# A nanobody on the nucleoid-associated protein NITGR_190055

The starting design is a nanobody that sits across a glycine-rich loop and the neighbouring helices of the bacterial nucleoid-associated protein NITGR_190055. All structures and outcomes here are computed predictions, with no binding measurements behind them.

Target sequence: MFGKFGDLMKNAQAIQEKMAEMQTELAGKTVEASAGGGMVKITANGLNEILSVHIDEELINMQDRAILEDLVTGAINEVHRKVQALSQEEMGKITGGLNIPGLFPPPQA

Starting nanobody: QVQLVESGGGLVQAGGSLRLSCAASGFTVGERHMYWYRQAPGKEREWVAAIFKGTDETEYADSVKGRFTISRDNAKNTVYLQMNSLKPEDTAVYYCYVYLKTPYWGQGTQVTVSA

This is the structural model for those sequences.
């Protein structure tokens, strides 16, 4: 009963559902990054929301703003890179599972 | 006991290079985070560089990134600061630092960069 337009609409709905599932999945996944030999650790979820920051007592006791700020910056940047990698991985699972010609690029390896 | 002894300071023209050494005793440098600080006349002591235990990860203050390199030689129990492209604002007493339940500082070595 569906013509070429009806097939496009069904495919778009399947993609919308998979994207919503991906967002829910990413919200429940976490990544952690550290800097300064583990003195700063930051946890984020797959939607790039920062969940926690841990700062080692040694770094606090040094009472040095410059190194503290530098390590926190480094850990934040690294956790963002890990969130991007997680998001790419999850998108690959969805595009690899949706066999719709020409709509998504192939999943990356 | 814990001791840090800096050496390698001196007078150098702008654009020149120096390598500082921090000979440590009483602990193993590879097992601790190690730091360089400096204090210019009339200014507070400021962090310059760090090398972290376990990973050889390094970090630098913005004012020295790309010009200074911290490293260590575990066999000599020594930490180094290679300073390239020196500027007059790098003029300071340079200190090696470690935290072992309390802070430990070396005596410092003077670096003077002339215009």
């Amino acid at each position: 009963m569906f013509g070429k337009f009806g097939d496009l609409m069904k495919n778009a709905q399947a993609i919308q559902e998979k994207m919503a599932e991906m967002q829910t999945e990413l919200a429940g996944k976490t990544v952690e990054a550290s800097a300064g030999g583990g003195m700063v650790k930051i946890t984020a979820n797959g939607l790039n929301e920062i969940l926690s920051v841990h700062i080692d007592e040694e770094l606090i006791n040094m009472q040095d703003r410059a190194i503290l700020e530098d390590l926190v910056t480094g850990a934040i940047n690294e956790v963002h890179r890990k969130v991007q990698a997680l998001s790419q991985e999850e998108m690959g699972k969805i595009t690899g599972g949706l066999n719709i010609p020409g709509l998504f690029p192939p999943p990356q390896a | 006991q814990v001791q840090l002894v800096e050496s390698g300071g001196g007078l150098v023209q702008a654009g020149g290079s120096l390598r500082l050494s921090c000979a440590a005793s009483g602990f193993t440098v590879g097992e601790r985070h190690m730091y360089w600080y400096r204090q210019a006349p009339g200014k507070e002591r400021e962090w310059v560089a760090a090398i972290f235990k376990g990973t050889d990860e390094t970090e630098y203050a913005d004012s020295v990134k790309g010009r200074f390199t911290i490293s260590r030689d575990n066999a000599k129990n020594t930490v180094y600061l290679q300073m390239n492209s020196l500027k007059p604002e790098d003029t300071a007493v340079y200190y090696c630092y470690v935290y072992l339940k309390t802070p430990y500082w070396g005596q410092g070595t003077q670096v003077t960069v002339s215009a």

Numbering runs sequentially along each chain and follows no antibody scheme. Target residues are always marked as such; all others are the nanobody's.

In CDR2, Phe52 covers target Gly36, Gly37, Met39 and Leu71, while Glu57 lies against target Ala35 and Gly36 and hydrogen-bonds to the backbone of both glycines. Glu59 touches target Leu71, close to the like charge of target Asp70.

In CDR1, His33 rests on target Met39, and Tyr35 on target Met62 and Ile67. In CDR3, Tyr97 meets target Met62, and Tyr99 lies along target Glu58 and hydrogen-bonds to target Asn61.

From the framework, Tyr37 hydrogen-bonds to target Asp64, Trp47 covers target Ala66, Ile67 and Asp70, and Lys65 forms a salt bridge with that aspartate.

Each design is built from the current lead and compared with it, beginning with this one.

## CDR2 and the target's glycine loop

Q: What comes of changing Ala50 to Gly, Phe52 to Tyr and Glu57 to Pro?

A: The design is predicted to bind far worse, and has no reliable placement on the target. Ala50 only grazes target Ile67, so the other changes are likelier causes: tyrosine brings a hydroxyl to a nonpolar patch, and proline cannot reproduce Glu57's hydrogen bonds.

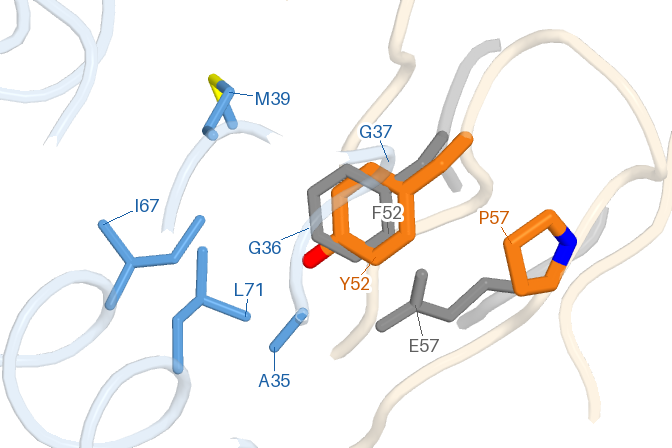
Phe52 to Tyr and Glu57 to Pro near target Gly36, Gly37 and Met39, with old side chains gray, new ones orange and target residues blue. Throughout, dashed lines are the polar contacts of just the one model drawn; the text counts only contacts that most of the models share.

Q: How about His33 to Asn, Phe52 to Leu and Glu57 to Ser?

A: This is expected to hurt greatly, leaving the binding mode uncertain. Glycines have no side chain, so their exposed backbone suits a flat ring. Leucine probably covers it less well, and serine may be too short to reach it.

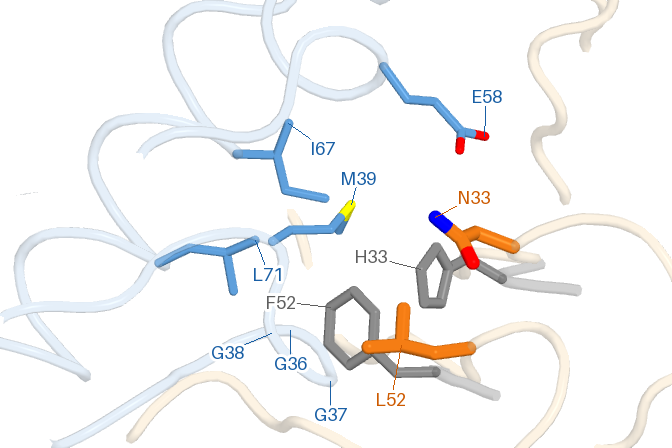
Phe52 to Leu and His33 to Asn beside target Gly36, Gly37 and Met39.

Q: What if Phe52 goes to Arg, Glu57 to Ala and Lys101 to Asp?

A: The result is far inferior by the score, with no clear docking. Arginine puts a charge where the ring meets target Met39 and Leu71, and alanine has no side-chain group for hydrogen bonding. Lys101 has no lasting contact to lose here.

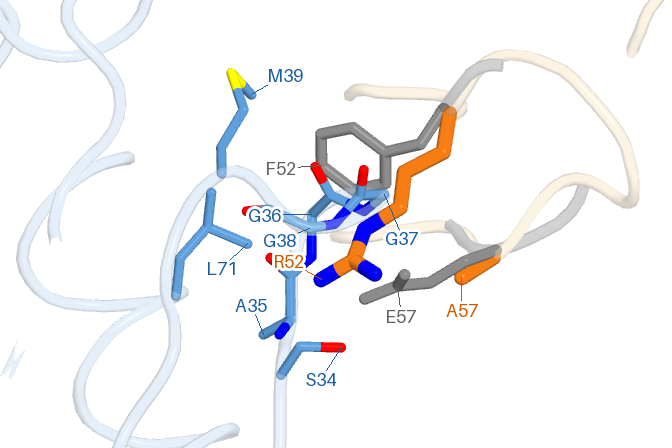
Phe52 to Arg and Glu57 to Ala, laid onto the earlier pose near target Ala35, Gly36 and Gly37.

Q: How does the nanobody take Tyr35 to Gln, Phe52 to Trp and Lys53 to Pro?

A: Predicted binding is much worse, and no position is convincing. Glutamine removes the ring from target Met62 and Ile67, and tryptophan needs extra room. Lys53 is off the interface, though proline could bend its loop.

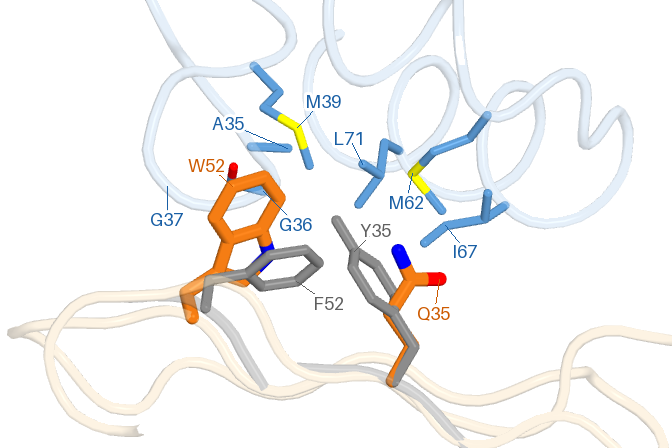
Phe52 to Trp and Tyr35 to Gln, laid onto the earlier pose by target Met39, Met62 and Ile67.

## Positions 35 and 99 beside the target's helices

Q: What follows from Phe52 to Thr, Lys53 to Asn and Tyr99 to Lys?

A: These are expected to hurt badly, and the complex becomes uncertain. Lysine could in principle pair with target Glu58, but small, polar threonine probably leaves much of Phe52's patch uncovered.

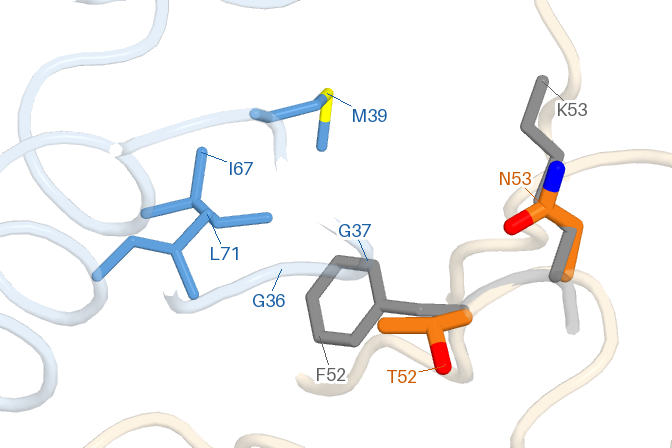
Phe52 to Thr and Lys53 to Asn, laid onto the earlier pose near target Gly36, Gly37 and Met39.

Q: And Tyr35 to Arg, Glu57 to Gly and Tyr99 to Arg?

A: By the score this is far inferior, without a dependable fit. Positive charge might seem suited to an acidic surface, but position 35 faces nonpolar target Met62 and Ile67. Glycine also removes the side chain that meets the target's loop.

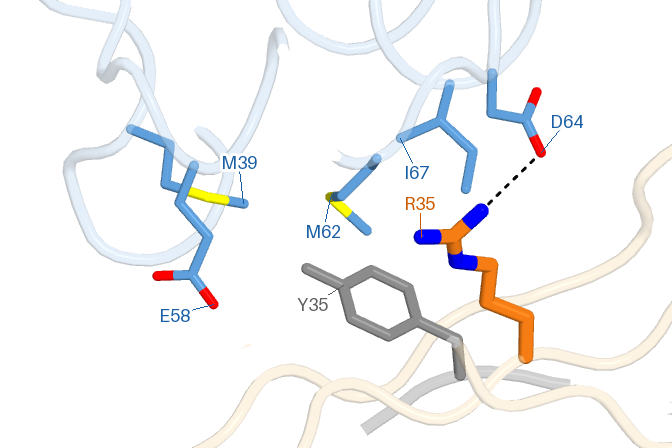
Tyr35 to Arg among target Glu58, Met62 and Ile67.

Q: Where do Tyr35 to Arg, Phe52 to Leu and Tyr99 to Phe leave the design?

A: It is predicted to bind far worse, with its placement unresolved. Phenylalanine cannot keep the hydrogen bond to target Asn61, but losing both rings at 35 and 52 plausibly costs more.

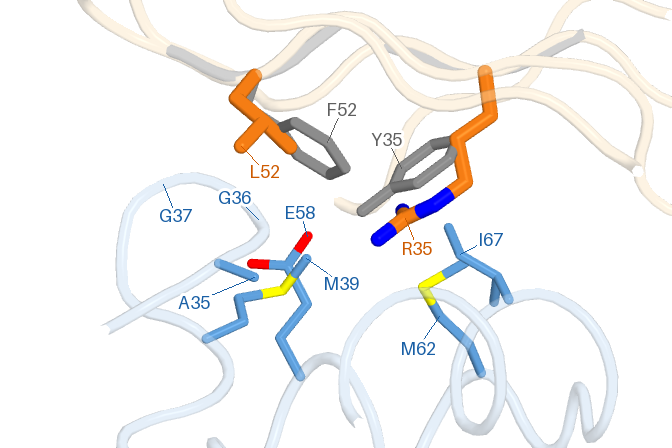
Tyr35 to Arg and Phe52 to Leu, laid onto the earlier pose by target Met39, Met62 and Ile67.

Q: What about Gly30 to Leu, Gly54 to Asn and Tyr99 to Leu?

A: This design is predicted to bind better and becomes the current lead, carrying all three changes forward. Leu99 keeps the contact with target Glu58 but gives up target Asn61, so that hydrogen bond appears dispensable. Positions 30 and 54 make no lasting contact before or after. The contacts do not explain the gain, and no single change can be credited.

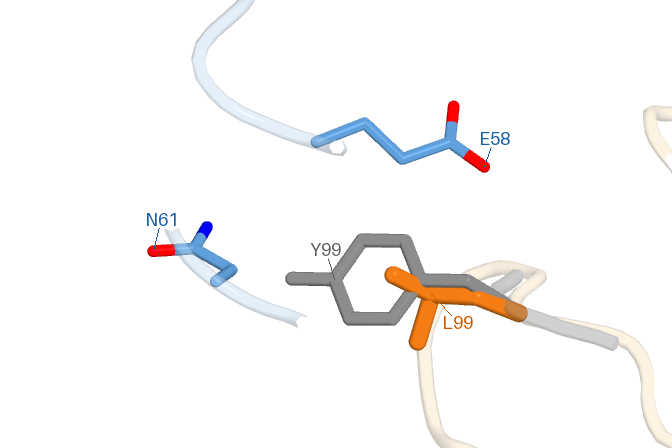
Tyr99 to Leu beside target Glu58 and Asn61.

Q: How do Glu57 to Leu, Tyr97 to Trp and Leu99 to Ile fare?

A: They are expected to hurt greatly, and no trustworthy arrangement emerges. Leucine's side chain cannot hydrogen-bond to the target's glycines. Tryptophan adds bulk where Tyr97 now only brushes target Met62, and isoleucine alters the shape facing target Glu58.

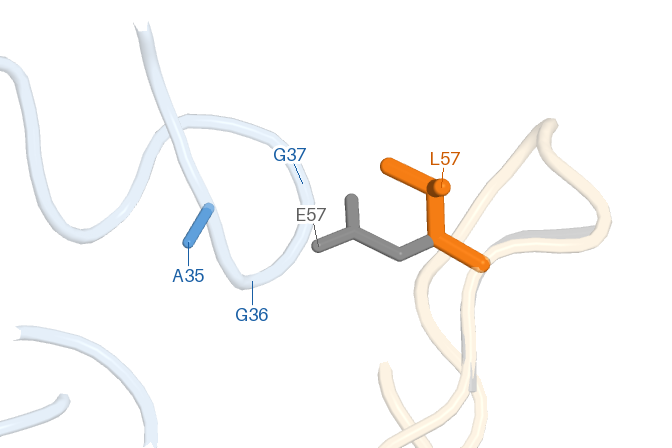
Glu57 to Leu, laid onto the earlier pose near target Ala35, Gly36 and Gly37.

## CDR1 and the surface around target Met39

Q: What happens with Leu30 to Asp, His33 to Asn and Phe52 to Trp?

A: The design is much inferior by the score and cannot be placed reliably. Leu30 has no regular partner, but His33 and Phe52 both rest on target Met39, so changing them together may spoil that fit.

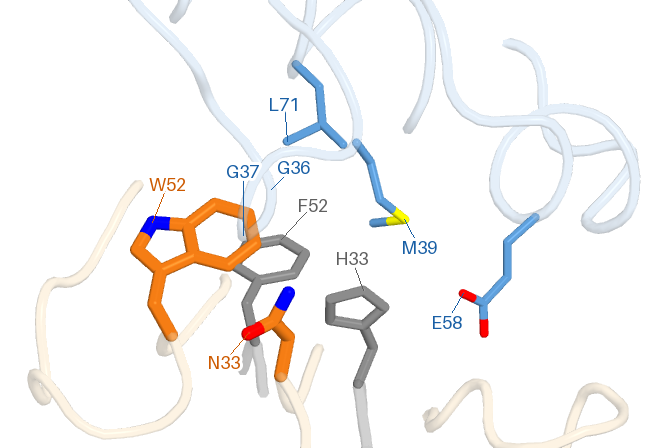
Phe52 to Trp and His33 to Asn around target Gly37, Met39 and Glu58.

Q: What do His33 to Asn, Phe52 to Leu and Glu57 to Ser do in the current lead?

A: As in the starting design, predicted binding is far worse and the docking unclear. The changes gained since evidently do not make up for disturbing the contacts with target Met39 and the glycine loop.

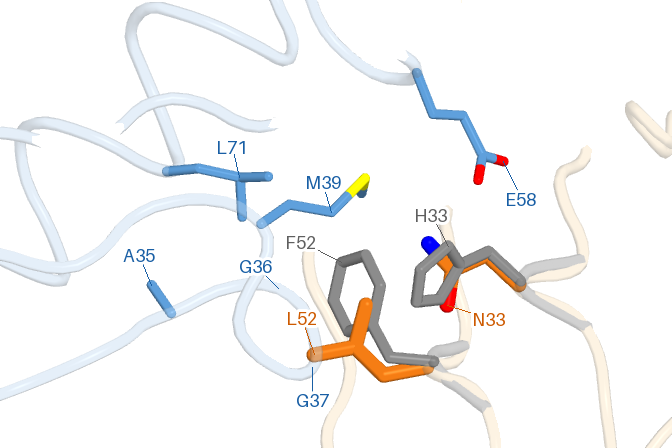
Phe52 to Leu and His33 to Asn, laid onto the earlier pose by target Gly36, Gly37 and Met39.

Q: Suppose His33 goes to Arg, Tyr35 to Leu and Tyr97 to Thr?

A: That is expected to hurt severely, leaving no settled orientation. Arginine replaces a compact ring on target Met39 with a long, charged chain, while the other changes strip both rings from beside target Met62.

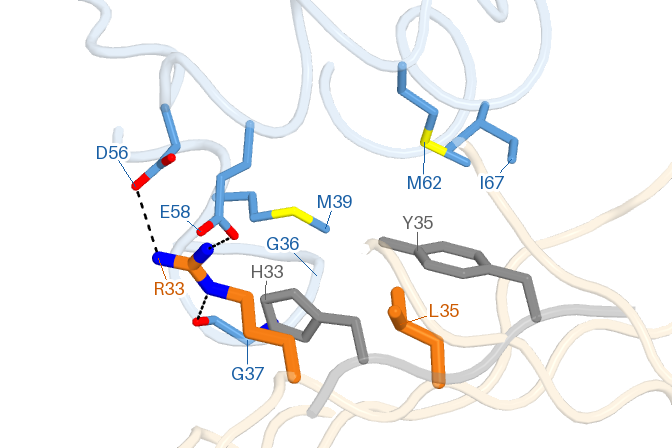
His33 to Arg and Tyr35 to Leu near target Met39, Met62 and Ile67.

Q: How about His33 to Ser, Glu57 to Leu and Glu59 to Asn?

A: The design is predicted to bind much worse, with no credible fit. Asparagine removes a like charge near target Asp70, but any benefit is apparently outweighed by less cover on target Met39 and the loss of Glu57's hydrogen bonds.

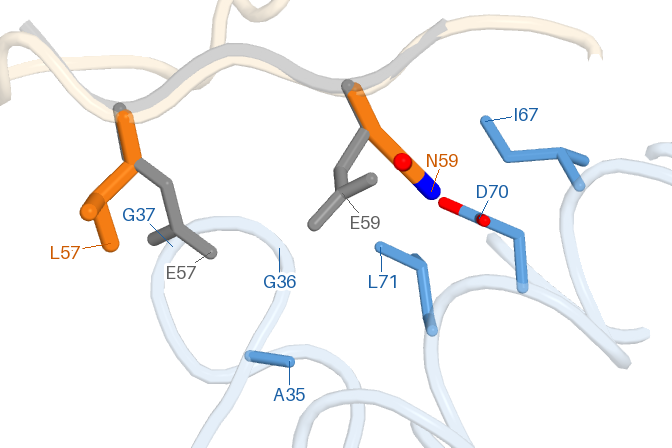
Glu57 to Leu and Glu59 to Asn, laid onto the earlier pose by target Gly36, Asp70 and Leu71.

Q: What results from Tyr35 to Phe, Phe52 to Val and Tyr97 to Arg?

A: It is far inferior by the score, and its position is uncertain. Phenylalanine keeps a ring for target Met62 and Ile67. Likelier culprits are valine, short for Phe52's patch, and arginine's charge near target Met62.

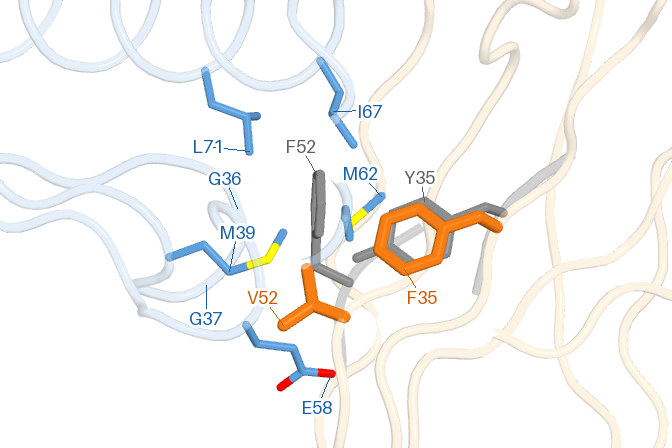
Phe52 to Val and Tyr35 to Phe near target Met39, Met62 and Ile67.

Q: And Tyr35 to Asp, Phe52 to Trp and Glu57 to Arg?

A: A large loss in binding is predicted, with no well-defined complex. Aspartate puts a charge against nonpolar target Met62 and Ile67. Arginine's side chain donates hydrogen bonds where glutamate's accepts them, which may not suit the target's loop backbone.

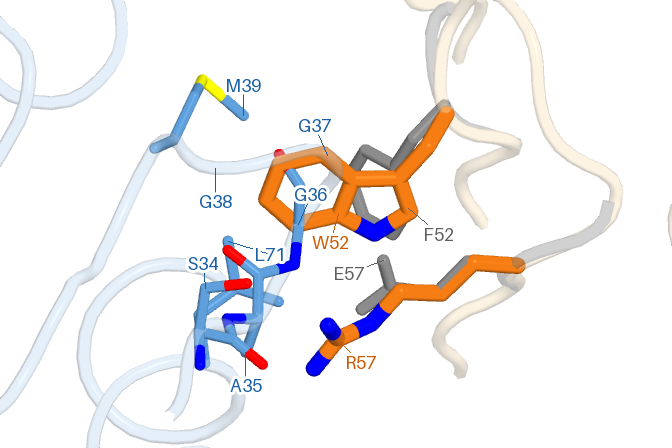
Phe52 to Trp and Glu57 to Arg, laid onto the earlier pose near target Ala35, Gly36 and Gly37.

Q: What is the effect of His33 to Asn, Phe52 to Trp and Leu99 to Tyr?

A: The design is predicted to bind worse, though it still docks. Trp52 covers the same target residues as Phe52, and Tyr99 regains the hydrogen bond to target Asn61. Asn33 leaves target Met39 and, like Tyr35, now hydrogen-bonds to target Glu58. However, Glu57 loses target Gly36 and Trp47 loses target Ala66, suggesting a shifted fit that the new bonds do not repay.

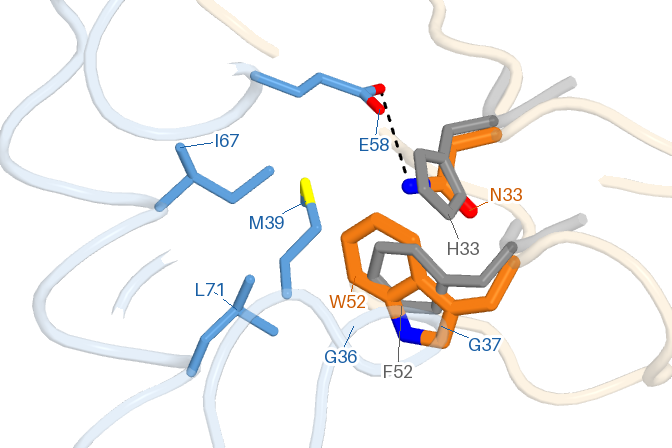
Phe52 to Trp and His33 to Asn beside target Gly36, Met39 and Glu58.

## The helical face from target Asn61 to Leu71

Q: What comes of His33 to Arg, Tyr35 to Val and Glu59 to Asp?

A: These are expected to hurt greatly, and the placement is unreliable. The rings on target Met39, Met62 and Ile67 are gone, while aspartate keeps the negative charge near target Asp70 and offers less to target Leu71.

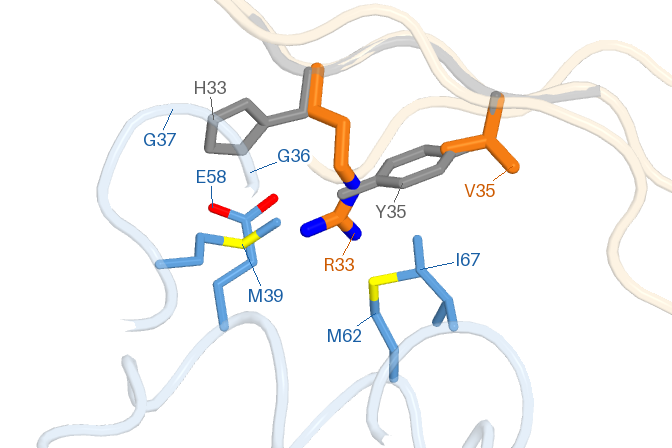
His33 to Arg and Tyr35 to Val, laid onto the earlier pose by target Met39, Met62 and Ile67.

Q: How do Tyr35 to Phe, Glu59 to Val and Tyr97 to Val fare?

A: This design is superior by the score, and all three changes pass into the current lead. Phe35 keeps target Met62 and Ile67, and Val59 touches target Leu71 without repelling target Asp70. Val97 makes no lasting contact.

Elsewhere, His33 gains target Gly37, Tyr37 gains target Met62 and Leu99 gains target Met39, while Lys65 loses its salt bridge. Closer nonpolar packing and less repulsion are plausible reasons for the gain, though the changes cannot be separated.

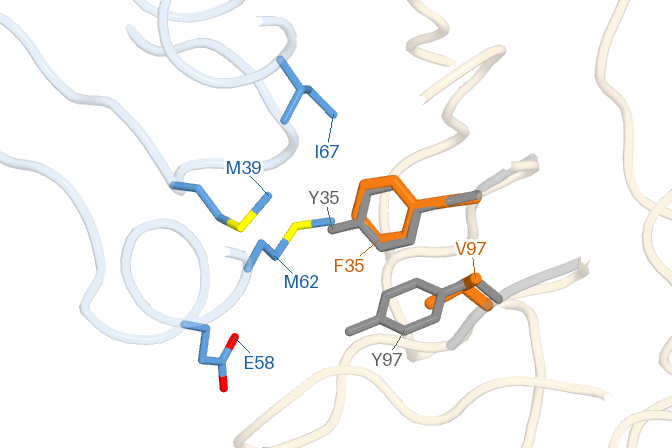
Tyr35 to Phe and Tyr97 to Val near target Met39, Met62 and Ile67.

Q: What about Phe35 to Tyr, Lys101 to Ile and Thr102 to Arg?

A: Predicted binding is far worse, although the nanobody stays docked. Tyr35 still meets target Met62 and Ile67. In the current lead, Lys101 makes a backbone hydrogen bond to target Asn61 and Thr102 rests against it; neither replacement keeps contact. Leu99 also loses target Met39, Pro103 loses target Met62, and Asp62 comes near the like charge of target Asp70. This suggests that CDR3 has loosened.

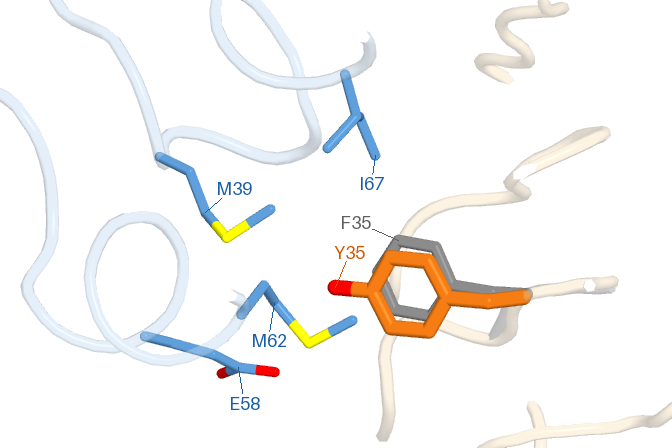
Phe35 to Tyr beside target Met39, Met62 and Ile67.

## What the target wants from a binder

The best design carries Gly30 to Leu, Tyr35 to Phe, Gly54 to Asn, Glu59 to Val, Tyr97 to Val and Tyr99 to Leu. It is far superior to the start by the score, and its modelled interface is moderately confident.

Final nanobody: QVQLVESGGGLVQAGGSLRLSCAASGFTVLERHMFWYRQAPGKEREWVAAIFKNTDETVYADSVKGRFTISRDNAKNTVYLQMNSLKPEDTAVYYCVVLLKTPYWGQGTQVTVSA

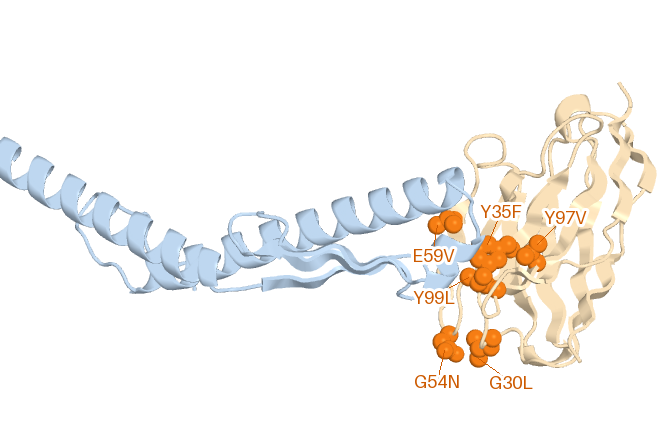
The whole final complex, with the target pale blue, the nanobody pale orange and side chains that differ from the start as orange spheres.

The predictions favor flat rings on the target's glycine loop and nonpolar residues: His33 on target Gly37 and Met39, Phe52 across the loop and target Leu71, and Phe35 on target Met62 and Ile67. They also favor keeping Glu57 for its hydrogen bonds to the loop's backbone. Every design that changes 33, 52 or 57 scores lower, though none changes one of them alone.

Along the helices, they favor uncharged Val59 on target Leu71, Leu99 among target Met39, Glu58 and Met62, and Lys101, Thr102 and Pro103 beside target Asn61 and Met62. Position 97 can be small. Tyr37 and Trp47, never varied, supply the framework's contacts with the same face.

The predictions argue against charged or small side chains at 33, 35 and 52, against negative charge near target Asp70, and against trading the fit on the glycine loop for extra hydrogen bonds elsewhere.